A threonine near the end of a short helix sits at the heart of this site, with an alanine beside it, a tyrosine on a neighbouring helix and a serine-rich loop just beyond. It belongs to our target, a winged helix-turn-helix transcriptional regulator from Actinomycetaceae, and the binder is a nanobody.

Target sequence: MTLINTSSSSLAATIDDTPTSFDDFLKVLSGLSLTSNVIEIDVDRQRVTIDGKSAGLCAKEIELLTYLAARADHAVSRAELFATVWSGSELGDDSRTVDAHIRRLRKKLSIAPDLISTVRGQGYRLNSAPSIHVLATPVHALAA

Starting nanobody: EVQLVESGGGLVQAGGSLRLSCVASGIIISRHKNAWYRQPPGNERDWVATINRKKQFYADSVKGRFTVSRDNAKNTLYLQMNSLEPEDTATYYCWDLKNRIWGQGTLVTVSS

Co-folded model of the target and the binder:
Amino acid sequence: MTLINTSSSSLAATIDDTPTSFDDFLKVLSGLSLTSNVIEIDVDRQRVTIDGKSAGLCAKEIELLTYLAARADHAVSRAELFATVWSGSELGDDSRTVDAHIRRLRKKLSIAPDLISTVRGQGYRLNSAPSIHVLATPVHALAA
Amino acid sequence: EVQLVESGGGLVQAGGSLRLSCVASGIIISRHKNAWYRQPPGNERDWVATINRKKQFYADSVKGRFTVSRDNAKNTLYLQMNSLEPEDTATYYCWDLKNRIWGQGTLVTVSS
């Protein structure tokens, strides 16, 4: 019995789902990126949504997150957060109160694990990213 | 309607003093948390001071030099700035937390 090696016969390569243009390629790439959840942080309205639905944050968590978002990519000290988000609170306010709310924010927004960074010795920073949409009234000096 | 109007900015030499005013209309500011922020040229808006009821809070960079206060009869928030440094050059804004509104800003320039 002689085995004949016929595996060398050519087979047409099957090419499916190949982008037909650069624009099509970018659309496919954008589609892969858009499978990530979109978090919208509306500073002016004090509203936070994930894919258009409420993120389920309490009032203080919204105040904290929107404060950080208004200063995206800047570290905000615990002292500043205490003096701005918690000033006038009747609770015993210290750095642990700020830290506890940050922890709750991270848990509730765990779909974006890199959203809030701890900057050692400086405080907390909200990190901008394509999936993070910060809506705020532009801040600028108008005519005096 | 609620409005905040800052004034009192200008040019001052280093080591000098300046008092900023923020006149509120449509609200009574003595019952609200108010703050001063500043935006240095080409930079983001930075927190300066907060007043809520009888408590005052200051950024480390201005502590001991700046004083935030209110005059209830005039419905006016003040920022007394002493020992001014060139790094204090910025547009200064007042802010009312409850209504989430900003003033228009007043420019302070500190020359060396």

Numbering runs sequentially along each chain and follows no antibody scheme. All structures and outcomes here are computed predictions, untested by experiment.

At the start, the nanobody's framework W47 lies against target E80, A83 and T84, and K33 of CDR1 hydrogen bonds to the T84 backbone. From CDR2, F57 covers target F82, A83 and S87, N52 bonds to the S87 backbone, and R53 forms a salt bridge with target E90. Further out, framework Y37 bonds to target Y67, framework E44 rests on target H74, and R100 of CDR3 bonds to target Q46. Each mutation is made in the nanobody, on the best design so far.

The first mutant, K33H, replaces the CDR1 lysine that bonds to the backbone of target T84. Engineered into the starting design, the mutation loosens predicted binding. The complex no longer settles into a reliable pose, so I can't say what histidine touches. Its ring may be an awkward fit beside the end of the helix.

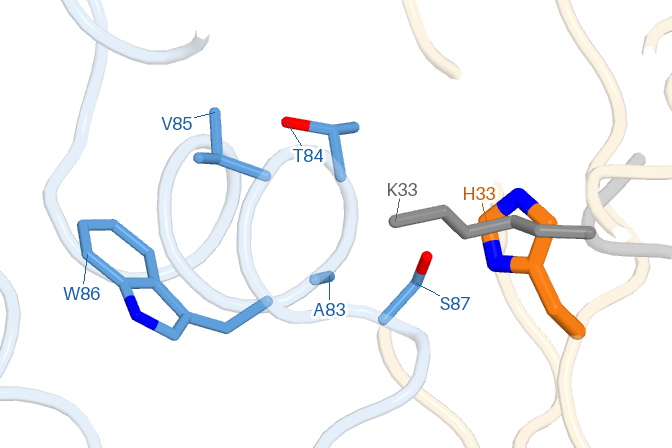
K33H beside target A83, T84, V85, W86 and S87, with the old side chain gray, the new one orange and target residues blue. Throughout, dashed lines are the polar contacts of just the one model drawn; some don't hold up in repeat predictions, and the text doesn't count them.

T50P changes a CDR2 threonine that only grazes target A83, T84 and S87. It seems from the prediction that proline here is highly unfavorable to binding. No dependable arrangement emerges. Proline removes a backbone NH and restricts the chain, so it may distort the strand leading into the CDR2 loop.

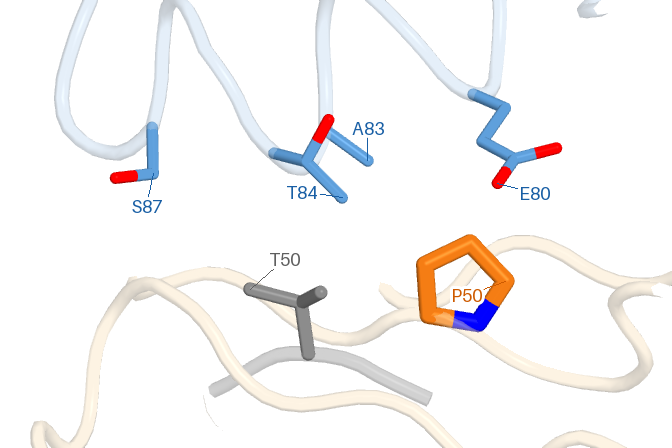
T50P with target E80, A83, T84 and S87.

T50L swaps the same lightly engaged threonine for leucine. As a result, predicted affinity is gained, and this becomes the best design so far. Leucine sits against target A83 and T84, and the nanobody shifts. Its N52 now bonds to target S87 itself, its K55 reaches the backbone of target S89, and its W47 trades target T84 for A79, while its R100 gives up the hydrogen bond to target Q46. The longer, nonpolar side chain probably fills a gap over the methyl groups of the helix, though the rearranged neighbours may contribute too.

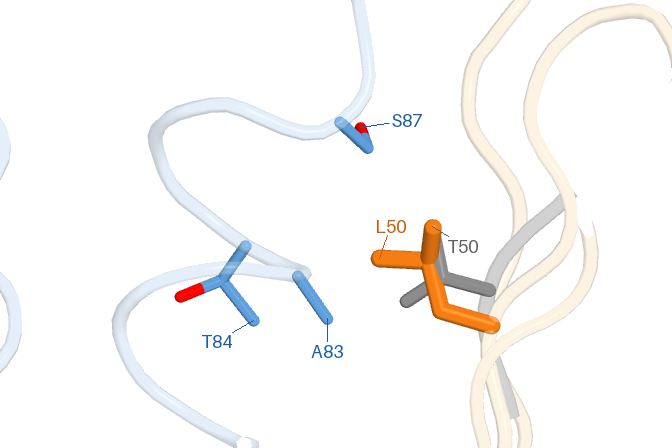
T50L with target A83, T84 and S87.

With L50 carried forward, N52S shortens the CDR2 asparagine that both rests on target S87 and hydrogen bonds to it. In the best design so far, this weakens modelled binding. Serine still touches S87 but makes no hydrogen bond, the pose moves, and the nanobody's L50 comes off target A83. Asparagine's longer amide appears to have the reach this contact needs.

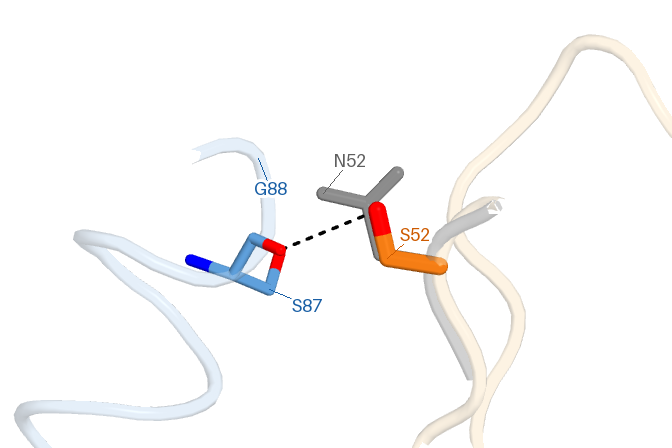
N52S with target S87 and G88.

L50Y puts an aromatic ring where leucine meets target A83 and T84. Tyrosine appears strongly unfavorable to predicted binding. The nanobody can't be placed with any confidence, and my guess is that the ring is too bulky for the space against the helix.

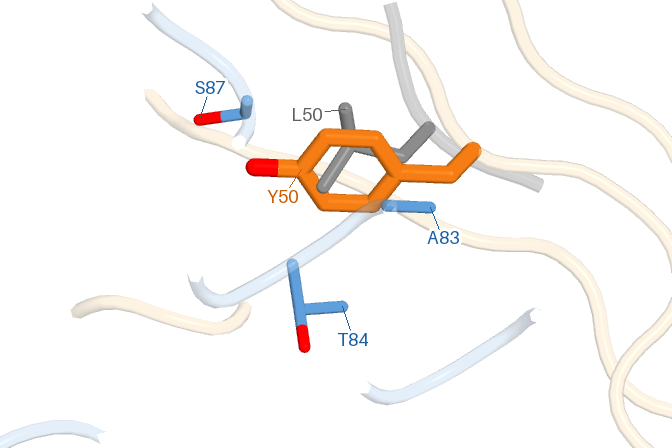
L50Y alongside target A83, T84 and S87.

K55F replaces the CDR2 lysine that bonds to the backbone of target S89. With this change, a great deal of predicted affinity is lost. There is no trustworthy pose to inspect, but a phenyl ring has no hydrogen bond to offer and is presumably a poor partner for the polar backbone of a loop.

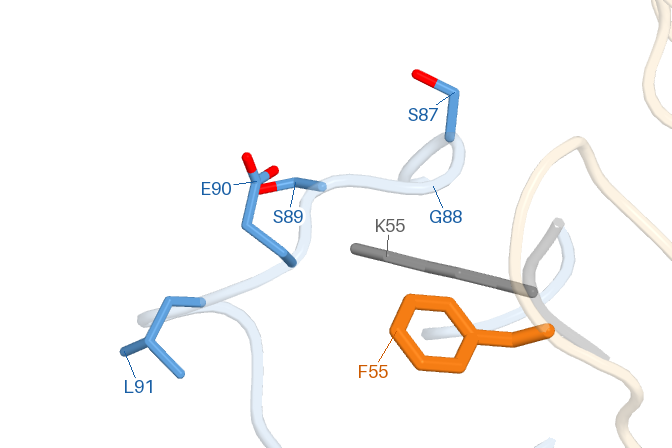
K55F with target S87, G88, S89, E90 and L91.

K55H puts a polar ring in place of that same link to the target S89 backbone. Built into the best design so far, it loosens computed binding. Histidine only brushes S89. Elsewhere the nanobody's W47 leaves target A79, its L50 leaves target A83, and its R100 loses a salt bridge it had been making with target D44. Histidine can donate a hydrogen bond, but it is probably too short to do so here.

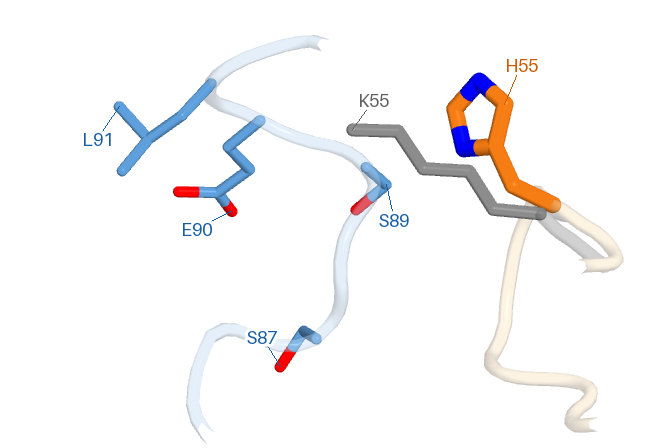
K55H with target S87, S89, E90 and L91.

L50I exchanges the leucine on target A83 and T84 for its isomer. It seems from the model that this is very unfavorable to binding. Isoleucine still lies against both residues, but the nanobody's W47 loses target A79, its R100 loses target V43 and D44, and its K33 comes close to the like charge of target K60. The local contacts don't explain so large a drop. Branching next to the backbone may alter how the whole face sits.

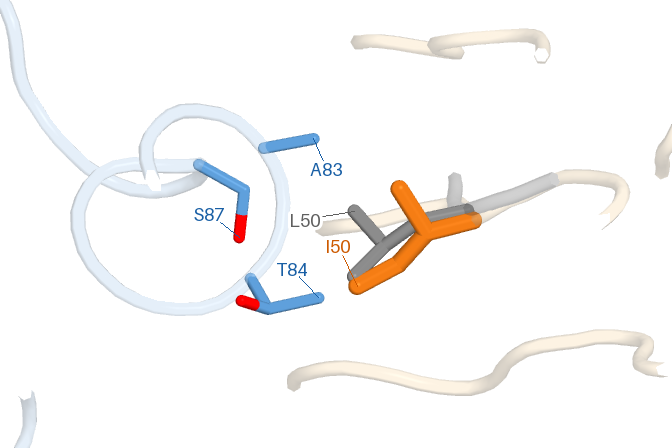
L50I next to target A83, T84 and S87.

K55M keeps a long, flexible chain but removes the amine from the lysine that bonds to the target S89 backbone. Predicted affinity falls as a result. Methionine hardly reaches S89, and the pose shifts. The nanobody's N52 loses its bond to target S87, its K33 leaves the target T84 backbone to lean on S87, and its R100 leaves target V43. Length alone is apparently not enough at position 55.

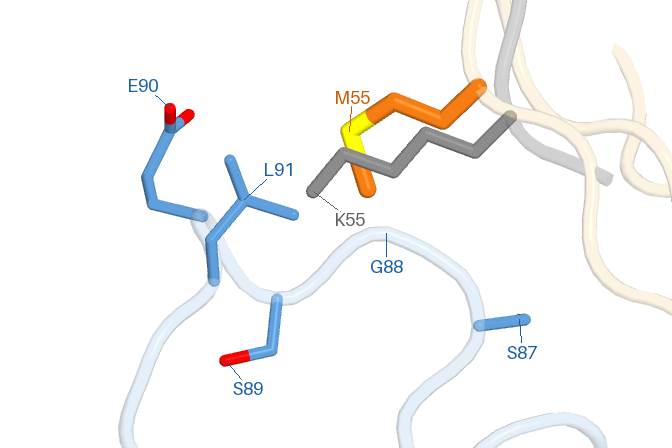
K55M beside target S87, G88, S89, E90 and L91.

F57V trims the CDR2 phenylalanine that spans target F82, A83 and S87. Introduced into the best design so far, it sharply weakens predicted binding. No convincing complex forms. Valine is probably too small to bridge the helix and the loop as the ring does.

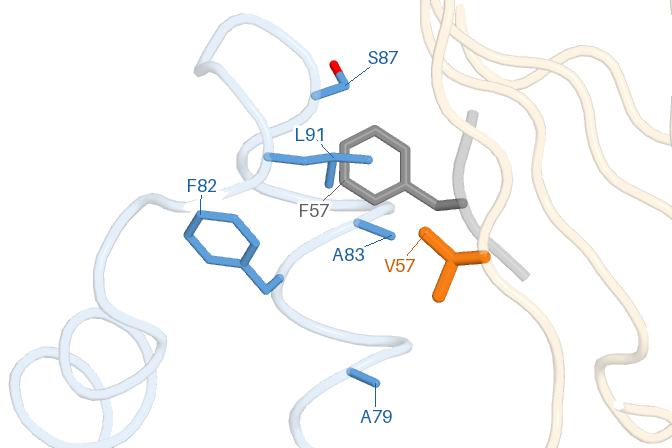
F57V with target A79, F82, A83, S87 and L91.

R53Q neutralizes a CDR2 arginine that paired with target E90 at the start but has no persistent partner in the best design so far. The mutation looks unfavorable to modelled binding. Glutamine finds no partner either, while the nanobody's K33, W47 and L50 lose their contacts with target T84, A79 and A83, respectively. Direct contacts at position 53 don't account for this, though a longer-range attraction to the acidic E90 might.

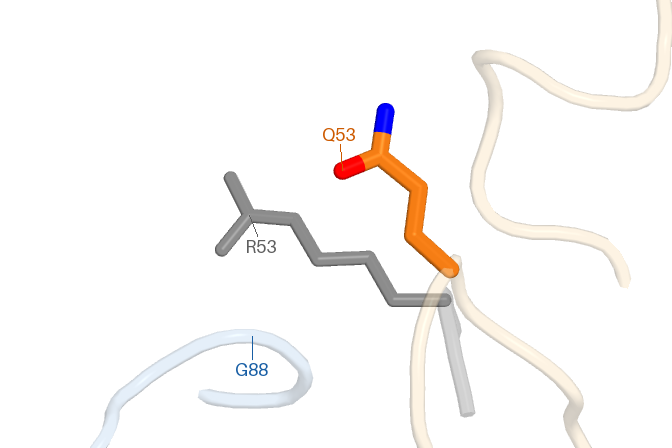
R53Q near target G88.

K33P puts proline in place of the lysine bonded to the target T84 backbone. Predicted affinity is essentially neither gained nor lost, and the lysine is kept. Proline just skims target S87, the bond to T84 is gone, and the nanobody's R100 slips off target V43. That hydrogen bond therefore looks dispensable, which suggests that the trouble with K33H lies in the histidine itself.

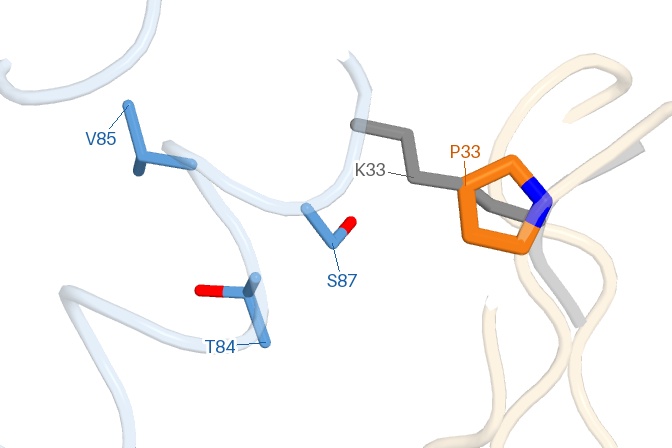
K33P with target T84, V85 and S87.

L50S gives a small, polar side chain to the position that covers target A83 and T84. Placed in the best design so far, it greatly loosens computed binding. The pose becomes uncertain. Serine presumably leaves the nonpolar patch on the helix uncovered.

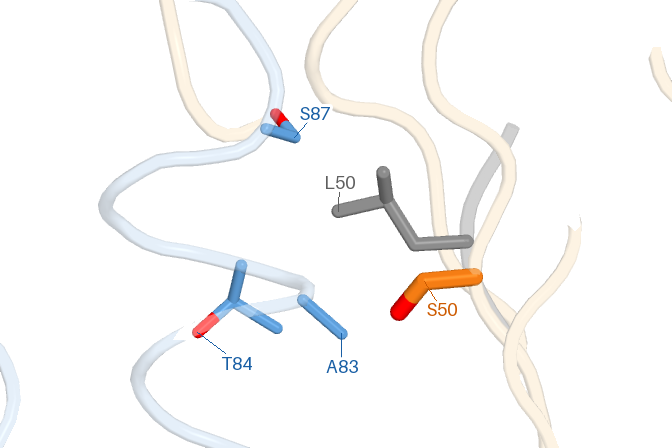
L50S beside target A83, T84 and S87.

I101V takes a methyl group from a CDR3 isoleucine that rests on target A143, in the C-terminal tail. It seems inconsequential for predicted binding and is not carried forward. Valine makes no lasting contact, the pose shifts, and the nanobody's W102 leaves target V139. These particular contacts with the tail probably contribute little.

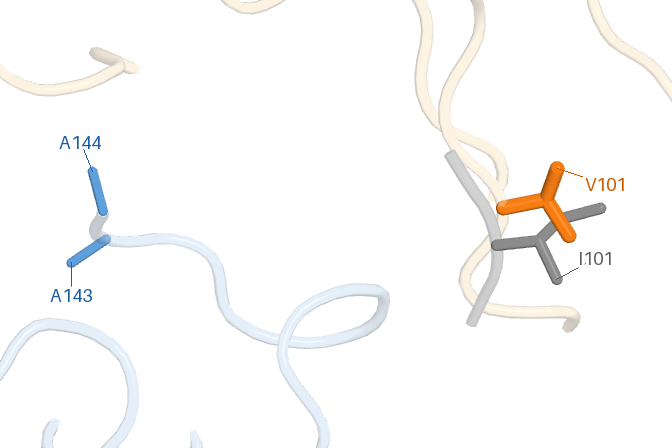
I101V with target A143 and A144.

L97F enlarges a CDR3 leucine that lies against target T84. Predicted affinity rises as a result, and the mutant, carrying both L50 and F97, becomes the best design so far. Phenylalanine keeps the T84 contact, while the nanobody's D46 gains a salt bridge with target R71 and its R100 leaves target V43. The broader ring may cover the threonine better, but I can't separate that from the effect of the new salt bridge.

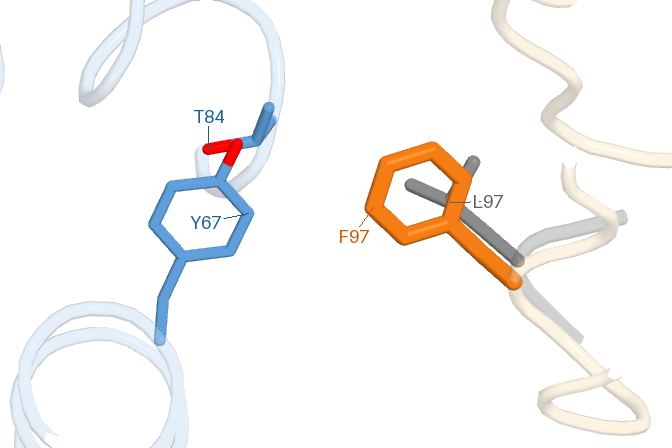
L97F with target Y67 and T84.

On this new background, L50V shortens the leucine that touches target A83 and T84. The mutation loosens modelled binding. Valine keeps A83 but no longer reaches T84, and the nanobody's K55 moves its backbone bond from target S89 to G88. Like threonine and isoleucine, valine branches next to the backbone, a shape that seems to suit this spot less well than leucine's.

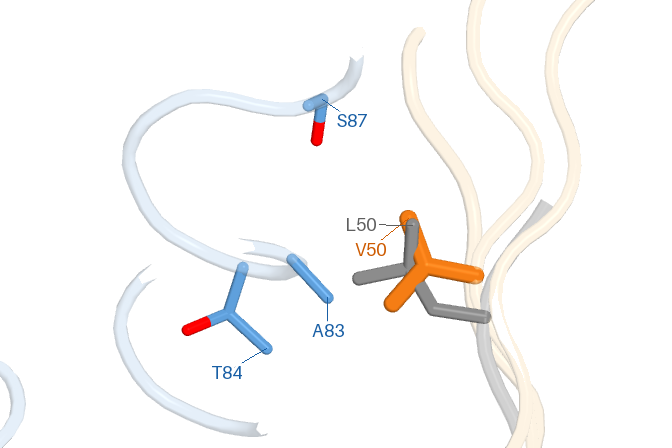
L50V alongside target A83, T84 and S87.

K55L substitutes leucine for the lysine bonded to the target S89 backbone. According to the prediction, this is unfavorable to binding. Leucine makes only a glancing contact with target G88. The nanobody's N52 switches its bond to the backbone of target S87, its L50 loses target A83, and its R45 picks up target V139. As with the other replacements here, the likely cost is the missing amine.

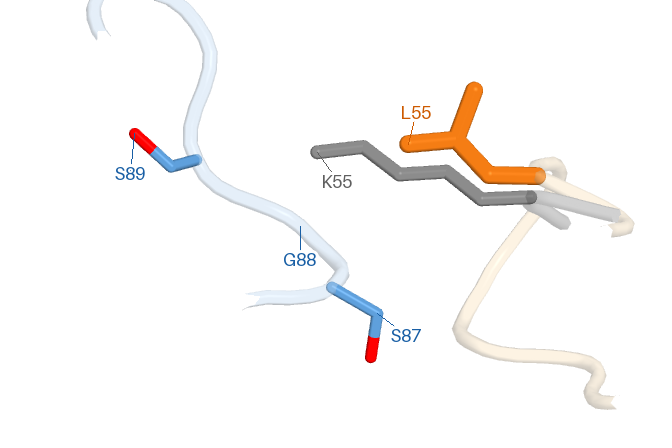
K55L with target S87, G88 and S89.

I101L rearranges the CDR3 isoleucine, which in the best design so far merely grazes target H140. Computed affinity is about unchanged, so isoleucine stays. Leucine has no consistent contact with the target, which fits a position at the margin of the interface.

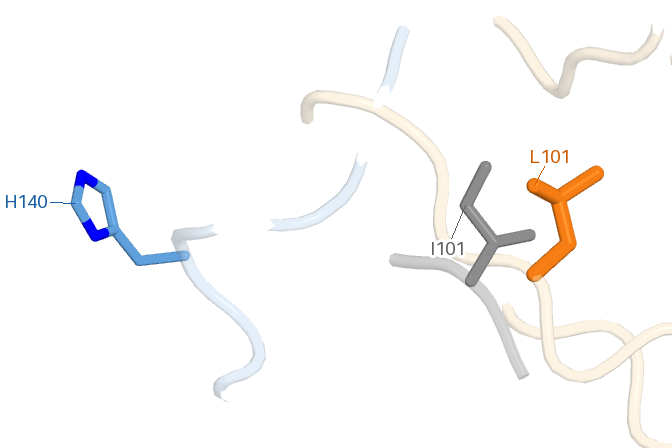
I101L near target H140.

The best design overall carries T50L and L97F. It is predicted to bind far better than the starting nanobody, although confidence in its modelled interface is only moderate.

Final nanobody: EVQLVESGGGLVQAGGSLRLSCVASGIIISRHKNAWYRQPPGNERDWVALINRKKQFYADSVKGRFTVSRDNAKNTLYLQMNSLEPEDTATYYCWDFKNRIWGQGTLVTVSS

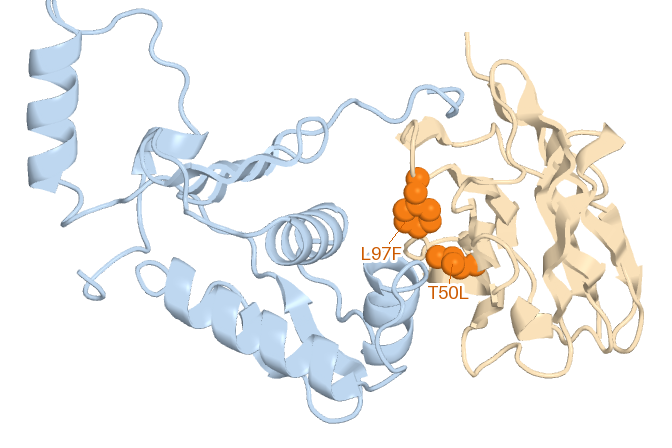
The whole final complex, with the target pale blue, the nanobody pale orange and the side chains from T50L and L97F as orange spheres.

Against this target, the predictions favor well-fitted nonpolar cover for the helix around A83 and T84. On the nanobody, that means leucine at 50 and phenylalanine at 57 and 97, with W47 alongside. Shape matters as much as hydrophobicity at 50, where smaller, aromatic and beta-branched residues all fare worse, as does proline. For the target loop from S87 to S89, the predictions favor polar side chains long enough to hydrogen bond, namely the nanobody's N52 and K55. Its R53 is worth keeping even without a steady partner.

The nanobody framework completes the modelled interface, with Y37 on target Y67, E44 on target H74, R45 and D46 on target R71, and W102 on target V139 and A141, though no mutant tests these positions. Nanobody position 101 tolerates valine or leucine, and 33 accepts proline but not histidine. For predicted affinity, the things to avoid are replacing L50, shrinking N52 or F57, and trading the charge of R53 or K55 for a neutral side chain.